Researcher: A tryptophan sits next to the very end of this target, an Ig-like domain-containing protein from Micromonosporaceae, possibly shown as a single domain.

The target sequence is: MRTTVKVLAASALATLGLAAAVGTPALASAPAPFCESGASQFYCDASSTGTTTWSITWYSGSVGTFTTAGSTLFAACPASNIGRPVRASYSYFDGSVTQYSGTTQFICRSGPWL

The starting minibinder is: DEILVYNLKAKADDIDKIVDILRELEDEIGVDVDLIKEILEYGVENYKNSGPQLFETKTKNGRNLGIIVIFYEDDGKEYVKLRLKIQ

This is the structural model for those sequences.
Amino acid sequence: MRTTVKVLAASALATLGLAAAVGTPALASAPAPFCESGASQFYCDASSTGTTTWSITWYSGSVGTFTTAGSTLFAACPASNIGRPVRASYSYFDGSVTQYSGTTQFICRSGPWL
Amino acid sequence: DEILVYNLKAKADDIDKIVDILRELEDEIGVDVDLIKEILEYGVENYKNSGPQLFETKTKNGRNLGIIVIFYEDDGKEYVKLRLKIQ
């Protein structure tokens, strides 16, 4: 099954929220998650249905595994990861097979959400 | 199947700009814009700096609608970010 993600960016402040089509490289069986960080927190948004299993690799190399009932993960950045990269991927059972996403990388930010 | 994503930002005192954009898209994507307007109006007053607020529901056409909204302050100004995902 091919999943196409279209991202339409619109700005109410004449600021264009640039959103590229995600998932065009078929790095895995599912598109990489979209993640953002602010206020020493982050969220990731998967292109999954149902229960989603997340693999979060911290800057230290430690891997956290999380399960969410839906396609969104919201969590705190560890203090040791502020200003440093985090990598995220997910998997989910689509009713037939387990899909594994590509990986995205983002910076844990202590500043305001952007 | 096609996944649609919309990312919108406005000042917290100007959420009508977000609502106006969504009204133009309402028929195409089946989003309940009145529901989103209610979420935005409530959140401007009640969720300042509370981190992402997450809602999962359906479009009018029965597709899964994920809503992520963040009410935050930057450099003394209040903003709202809204992400809609339809799949």

How do they meet?

Modeller: That tryptophan, the target's Trp113, lies against the binder's Pro52, Ile70 and Tyr72. The binder's third strand also covers the target's Tyr43, while its fourth forms salt bridges with the target's Glu36 and Asp45. All structures and outcomes here come from computation, not experiment. Each variant is compared with the baseline, the best design so far.

Researcher: What about aspartate in place of Glu2, with phenylalanine in place of Leu8?

Modeller: The pair is predicted to be neutral, so the baseline stays. The binder shifts, but neither the loop position nor the first-strand position holds a lasting target contact, before or after.

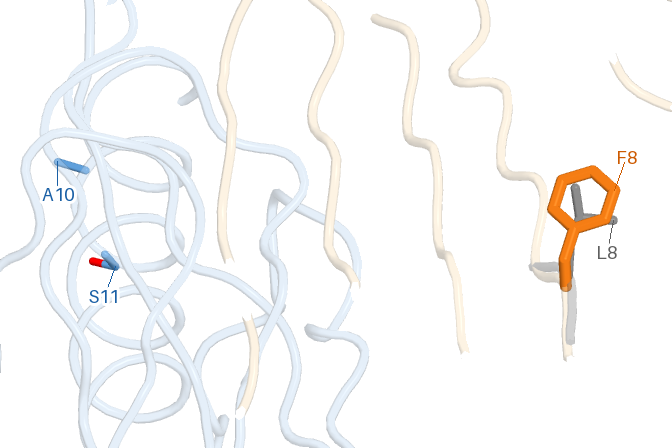
Phenylalanine (orange) in place of Leu8 (gray), with the target's Ala10 and Ser11 (blue). These views use one predicted model apiece and draw its polar contacts as dashes; only those that persist from model to model count as bonds in the text.

Researcher: Arginine in place of Lys9, and tyrosine in place of Ile70?

Modeller: That variant comes out far behind in the prediction and cannot be reliably placed. In the baseline, Lys9 only grazes the target's Leu114, whereas Ile70 rests against its Tyr43 and Trp113. Tyrosine may be too bulky there, though either edit could contribute.

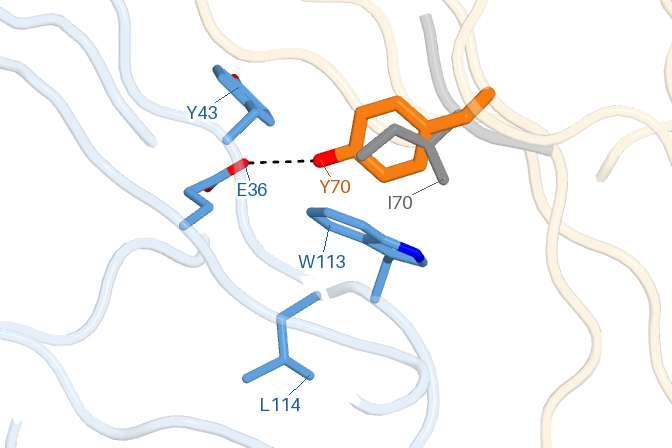
Tyrosine in place of Ile70, with the target's Glu36, Tyr43, Trp113 and Leu114.

Researcher: What does tryptophan in place of Glu73 do?

Modeller: It is expected to hurt. Either side chain at this third-strand position only brushes the target's Pro112, so the contacts do not explain the loss.

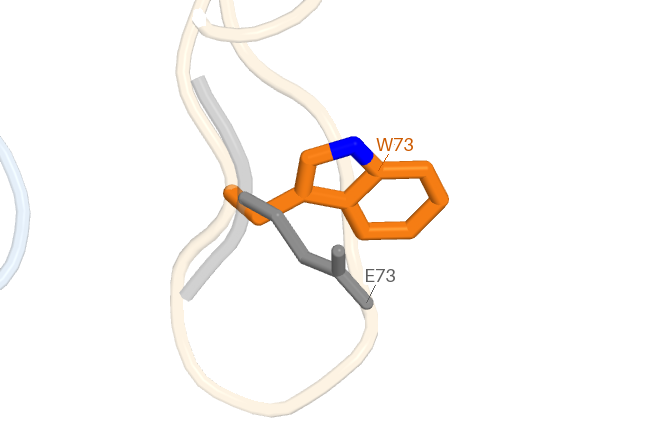
Tryptophan in place of Glu73, with no target residue near enough to draw.

Researcher: And leucine in place of Glu73?

Modeller: That is predicted to be neutral, and glutamate stays. Leucine has the same marginal contact with the target's Pro112, suggesting little here for a hydrophobic side chain to cover.

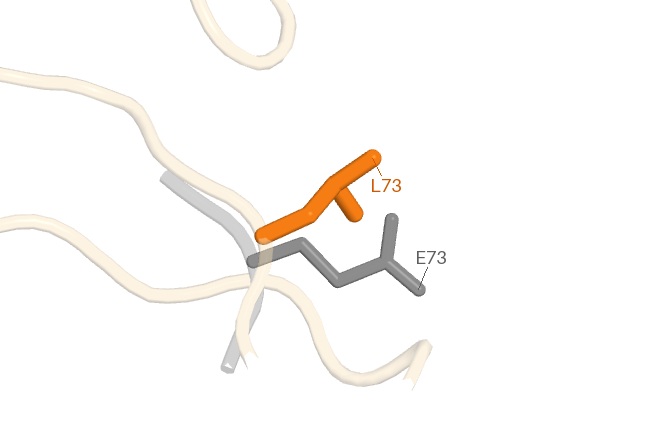
Leucine in place of Glu73, with no target residue within drawing range.

Researcher: Isoleucine in place of Val5, plus aspartate in place of Glu56?

Modeller: Together they are computed to be unfavorable, and the binding mode becomes uncertain. In the baseline, Val5 has no stable target contact, and Glu56, on the second strand, skims the target's Gly70 and Ser71. Such faint contacts offer no clear cause.

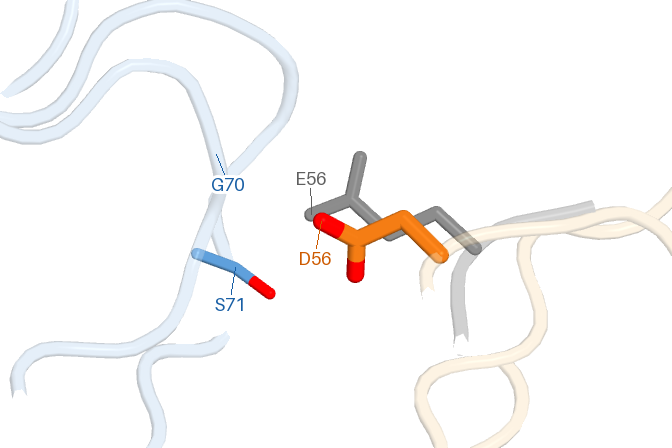
Aspartate in place of Glu56, with the target's Gly70 and Ser71.

Researcher: How does aspartate in place of Ile70 fare?

Modeller: It is predicted to be strongly deleterious, leaving no dependable bound arrangement. Isoleucine gives the target's Tyr43 and Trp113 a nonpolar surface. A short, charged side chain probably loses that packing and is costly to shield from water.

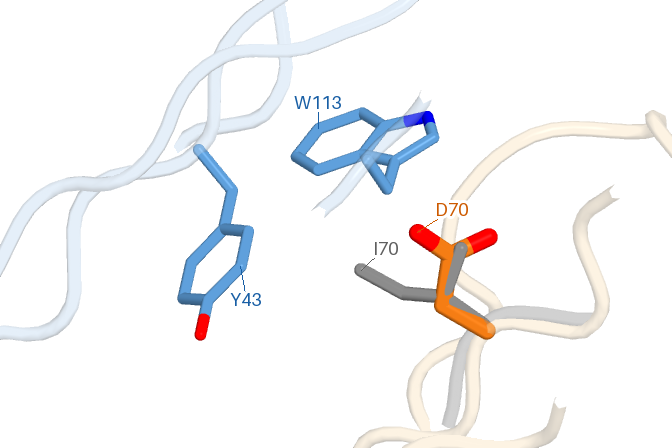
Aspartate in place of Ile70, overlaid on the baseline pose, with the target's Tyr43 and Trp113.

Researcher: Alanine in place of Pro52, with methionine in place of Lys85?

Modeller: This is expected to hurt badly, and the binder's placement is unresolved. Pro52, in a loop, normally nestles against the target's Tyr43, Phe74 and Trp113. Lys85 forms a salt bridge with the target's Asp45 and hydrogen bonds to its Ser71 and Ala46 backbone. Alanine offers less surface and methionine has no charge, so both may matter.

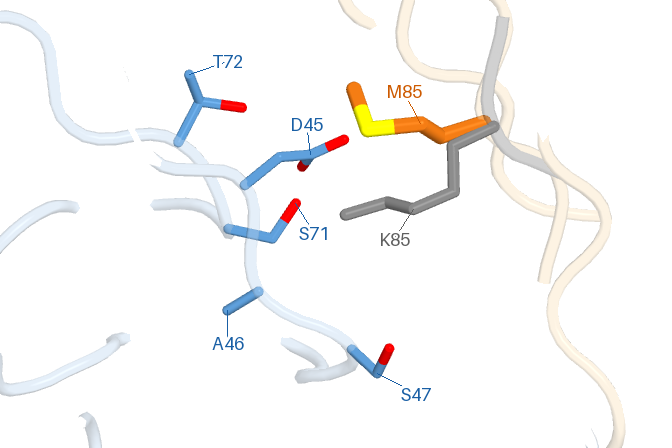
Methionine in place of Lys85, overlaid on the baseline pose, with the target's Asp45, Ala46, Ser47, Ser71 and Thr72.

Researcher: What about lysine in place of Arg83?

Modeller: It falls far behind in the prediction, with no trustworthy placement. From the fourth strand, Arg83 lies against the target's Phe34, Tyr43 and Asp45, forming a salt bridge with the last. Lysine keeps the charge, so arginine's reach and flat guanidinium group probably matter too.

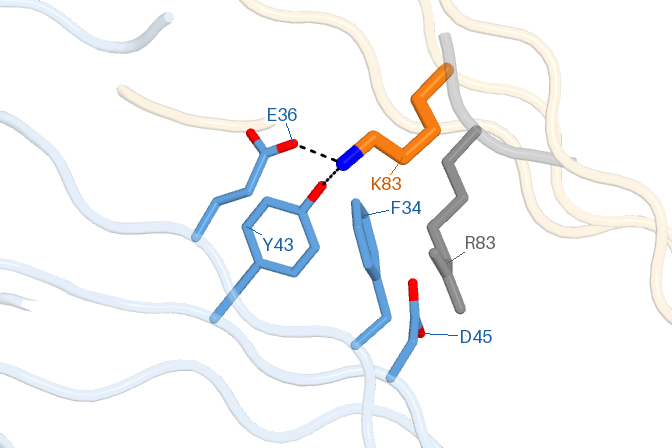
Lysine in place of Arg83, with the target's Phe34, Glu36, Tyr43 and Asp45.

Researcher: Leucine in place of Asn7?

Modeller: It comes out about level in the prediction and is not kept. Asparagine has no persistent target contact, while leucine meets the target's Val7 and Ala9, and its backbone hydrogen bonds to that of the target's Leu8 and Ala10. Added contacts alone need not improve a design.

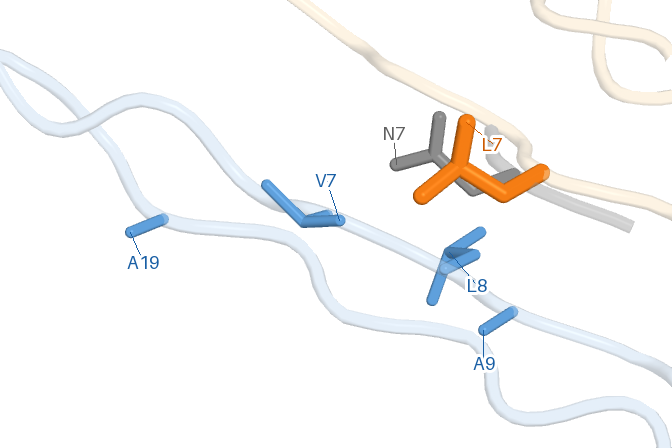
Leucine in place of Asn7, with the target's Val7, Leu8, Ala9 and Ala19.

Researcher: Aspartate in place of Glu56 again, now with proline in place of Asp74?

Modeller: The combination is computed to be unfavorable. Position 56 stays marginal, and Asp74's packing against the target's Pro112 gives way to a light touch on Pro112 and Trp113. The binder's Tyr72 gains the target's Leu114, but Arg83 stops packing against the target's Asp45. Proline may disturb the third strand, though its effect is not isolated.

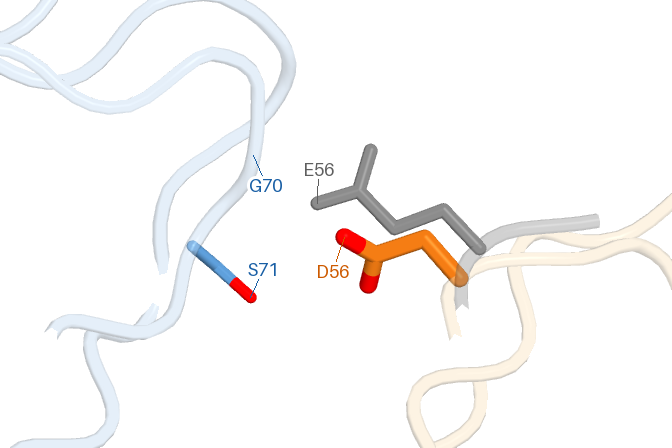
Aspartate in place of Glu56, beside the target's Gly70 and Ser71.

Researcher: Glutamate in place of Lys17, and leucine in place of Pro52?

Modeller: These are predicted to be deleterious, and the complex is poorly defined. Lys17, in the first helix, has no regular target contact. Losing proline's fit against the target's aromatic rings is thus a plausible cause, although the charge reversal could contribute.

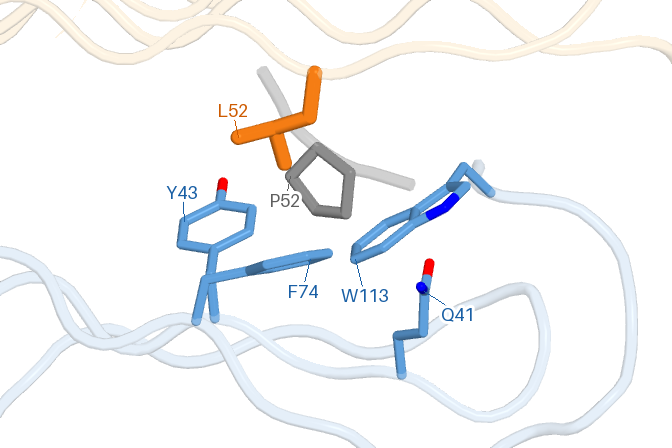
Leucine in place of Pro52, with the target's Gln41, Tyr43, Phe74 and Trp113.

Researcher: Tyrosine in place of Leu4, with leucine in place of Tyr79?

Modeller: They are expected to make little difference, so the starting design remains the baseline. Tyr4 newly grazes the target's Lys6 and Leu8, and position 79 stays out of lasting contact. The binder's Glu56 settles against the target's Gly70 without evident benefit.

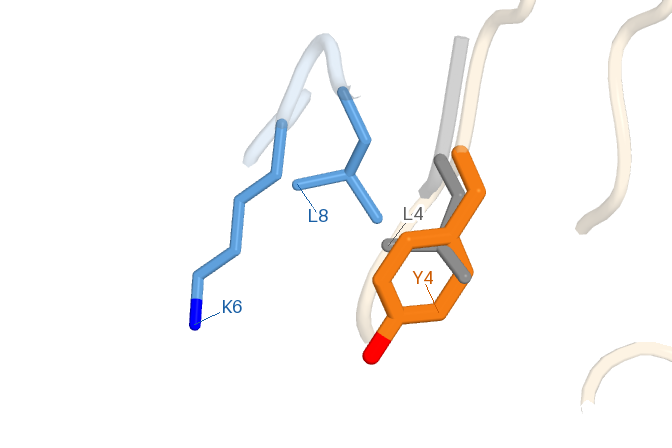
Tyrosine in place of Leu4, with the target's Lys6 and Leu8.

Researcher: Lysine in place of Gly66, and serine in place of Glu78?

Modeller: This variant comes out ahead in the prediction, and both edits enter the baseline. Glycine has no stable target contact, but Lys66 reaches from the third strand to form a salt bridge with the target's Asp45 and hydrogen bonds with its Ser71 and Thr72. Position 78 stays disengaged, so lysine is the likelier contributor, though this pair cannot establish that. As the binder shifts, Leu54 moves from the target's Thr72 to Phe74, Lys85 trades the target's Ser71 for Ser47, and Arg83 loses packing against Asp45 while keeping the salt bridge.

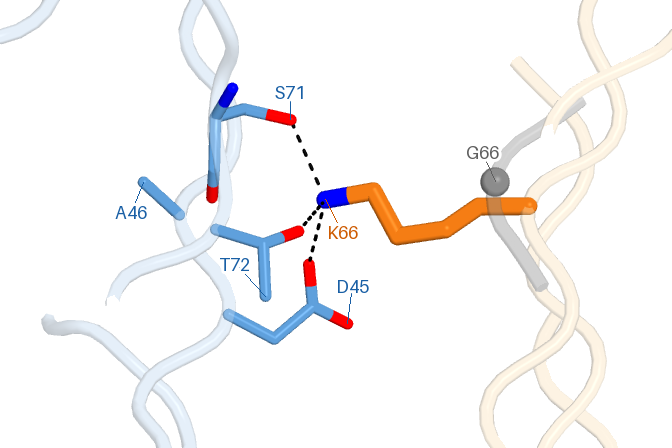
Lysine in place of Gly66, with the target's Asp45, Ala46, Ser71 and Thr72.

Researcher: What does phenylalanine in place of Pro52 do?

Modeller: It is expected to hurt. Proline touches the target's Tyr43, Phe74 and Trp113, whereas phenylalanine keeps only Phe74. The binder moves, and among other rearrangements its Ile68 leaves the target's Asp45. A compact ring seems to fit this aromatic cluster better than a large one.

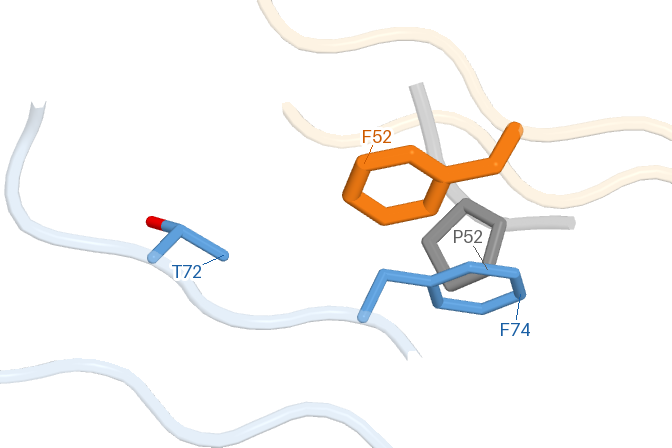
Phenylalanine in place of Pro52, with the old binder overlaid on the new pose and the target's Thr72 and Phe74.

Researcher: And tryptophan in place of Tyr72?

Modeller: That is computed to be favorable and is carried forward. In the baseline, this third-strand tyrosine lies against the target's Pro112 and Trp113. Tryptophan covers Trp113 and Leu114 and hydrogen bonds to the Trp113 backbone, so its larger ring may suit the target's tail better. The binder's Lys9 also takes over from Lys81 in packing against Leu114.

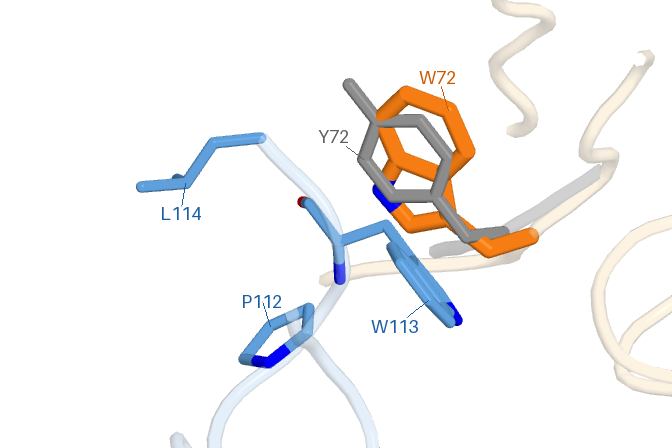
Tryptophan in place of Tyr72, with the target's Pro112, Trp113 and Leu114.

Researcher: Methionine in place of Lys66?

Modeller: The prediction puts it far behind. Methionine still touches the target's Asp45 but loses the salt bridge and the hydrogen bonds to its Ser71 and Thr72. The binder shifts, with Ile68 leaving the target's Asp45 and Lys85 its Ser47. Since methionine is similar in size, lysine's charged tip appears to be what counts.

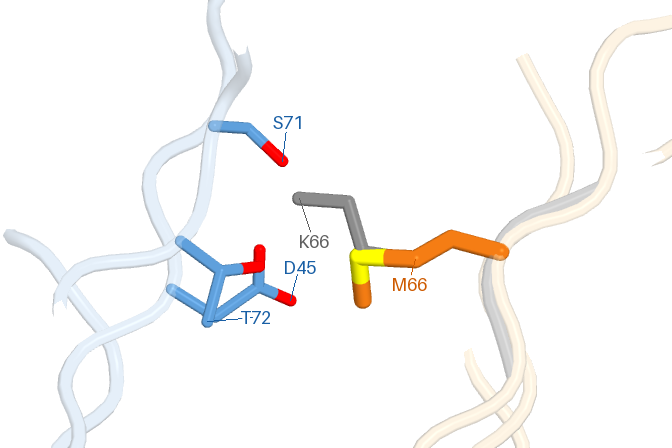
Methionine in place of Lys66, with the old binder overlaid on the new pose and the target's Asp45, Ser71 and Thr72.

Researcher: Histidine in place of Glu56, plus leucine in place of Ile68?

Modeller: They are computed to be highly unfavorable, with no reliable docking. Glu56 has no firm target contact in this baseline, while Ile68 sits on the target's Tyr43 and Asp45. Leucine's different branching might spoil that fit, but histidine cannot be ruled out.

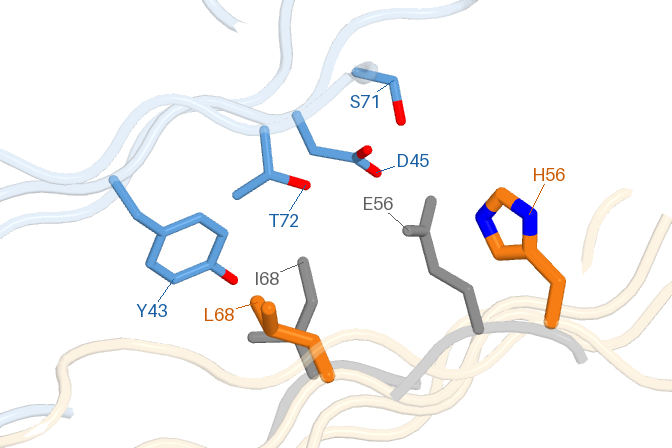
Leucine in place of Ile68 and histidine in place of Glu56, with the target's Tyr43, Asp45, Ser71 and Thr72.

Researcher: Glutamate in place of Ile3, with tyrosine in place of Trp72?

Modeller: This pair is predicted to be deleterious. Glu3 hydrogen bonds to the target's Ser47, which isoleucine only brushes. In the shifted complex, tyrosine meets the target's Pro112 and Trp113 and keeps the backbone hydrogen bond, but both position 72 and Lys9 lose the target's Leu114. That fits tryptophan's advantage lying in packing, although Glu3 may play a part.

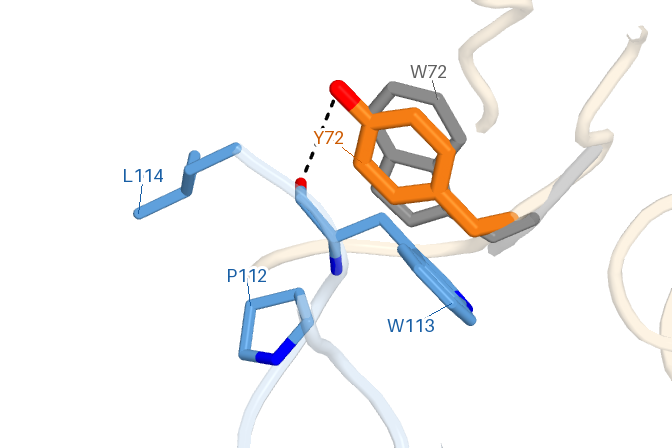
Tyrosine in place of Trp72, with the target's Pro112, Trp113 and Leu114.

Researcher: Alanine in place of Val5, and glutamate in place of Ser78?

Modeller: These are expected to help, and both are kept, restoring the original Glu78. Neither strand position steadily contacts the target before or after. The binder shifts and its Gln87 gains packing against the target's Ser47, but the contacts do not reveal which edit matters or why.

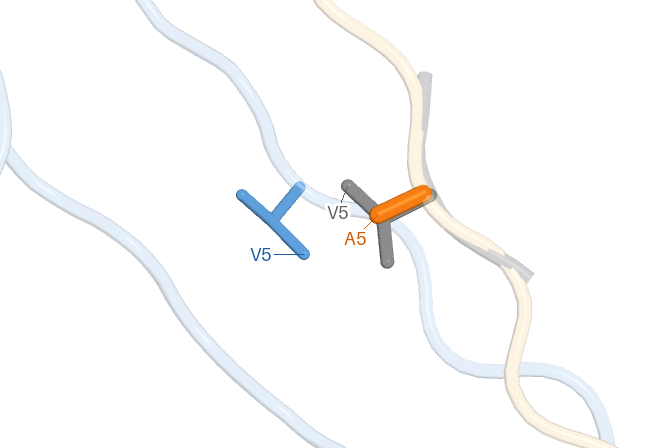
Alanine in place of the binder's Val5, with the old binder overlaid on the new pose and the target's own Val5.

Researcher: Which design is best overall?

Modeller: That last variant, which comes out far ahead of the start in the prediction and has a confidently modelled interface. It carries alanine in place of Val5, lysine in place of Gly66 and tryptophan in place of Tyr72.

Its sequence is: DEILAYNLKAKADDIDKIVDILRELEDEIGVDVDLIKEILEYGVENYKNSGPQLFETKTKNGRNLKIIVIFWEDDGKEYVKLRLKIQ

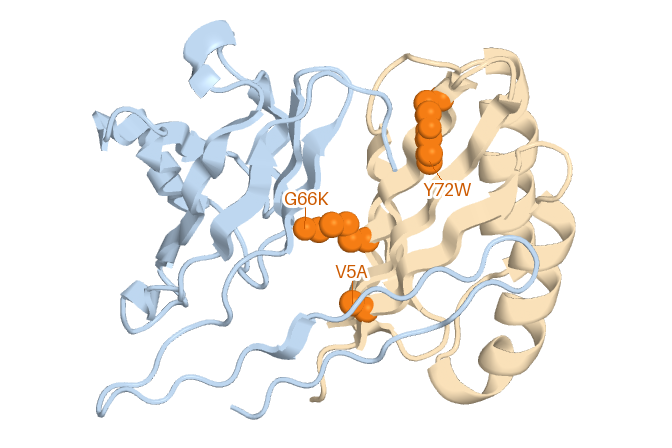
The whole final complex, with the target pale blue, the binder pale orange and side chains that differ from the start as orange spheres.

Researcher: So what does this target want from a binder?

Modeller: The predictions favor positive, hydrogen-bonding side chains around the target's Asp45: lysine at binder position 66, arginine specifically at 83 and probably lysine at 85. Alongside them, the binder's Lys81 pairs with the target's Glu36, and Gln87 meets the target's Ser47.

They also favor compact nonpolar residues against the target's Tyr43, Phe74 and Trp113, supplied by the binder's Pro52, Leu54, Ile68 and Ile70, with single-edit support at 52 and 70. At 72 they prefer tryptophan, covering the target's Trp113 and Leu114. They argue against bulk at 52, a negative charge at 70, tryptophan at 73, removing the charge at 66, and treating lysine as interchangeable with arginine at 83.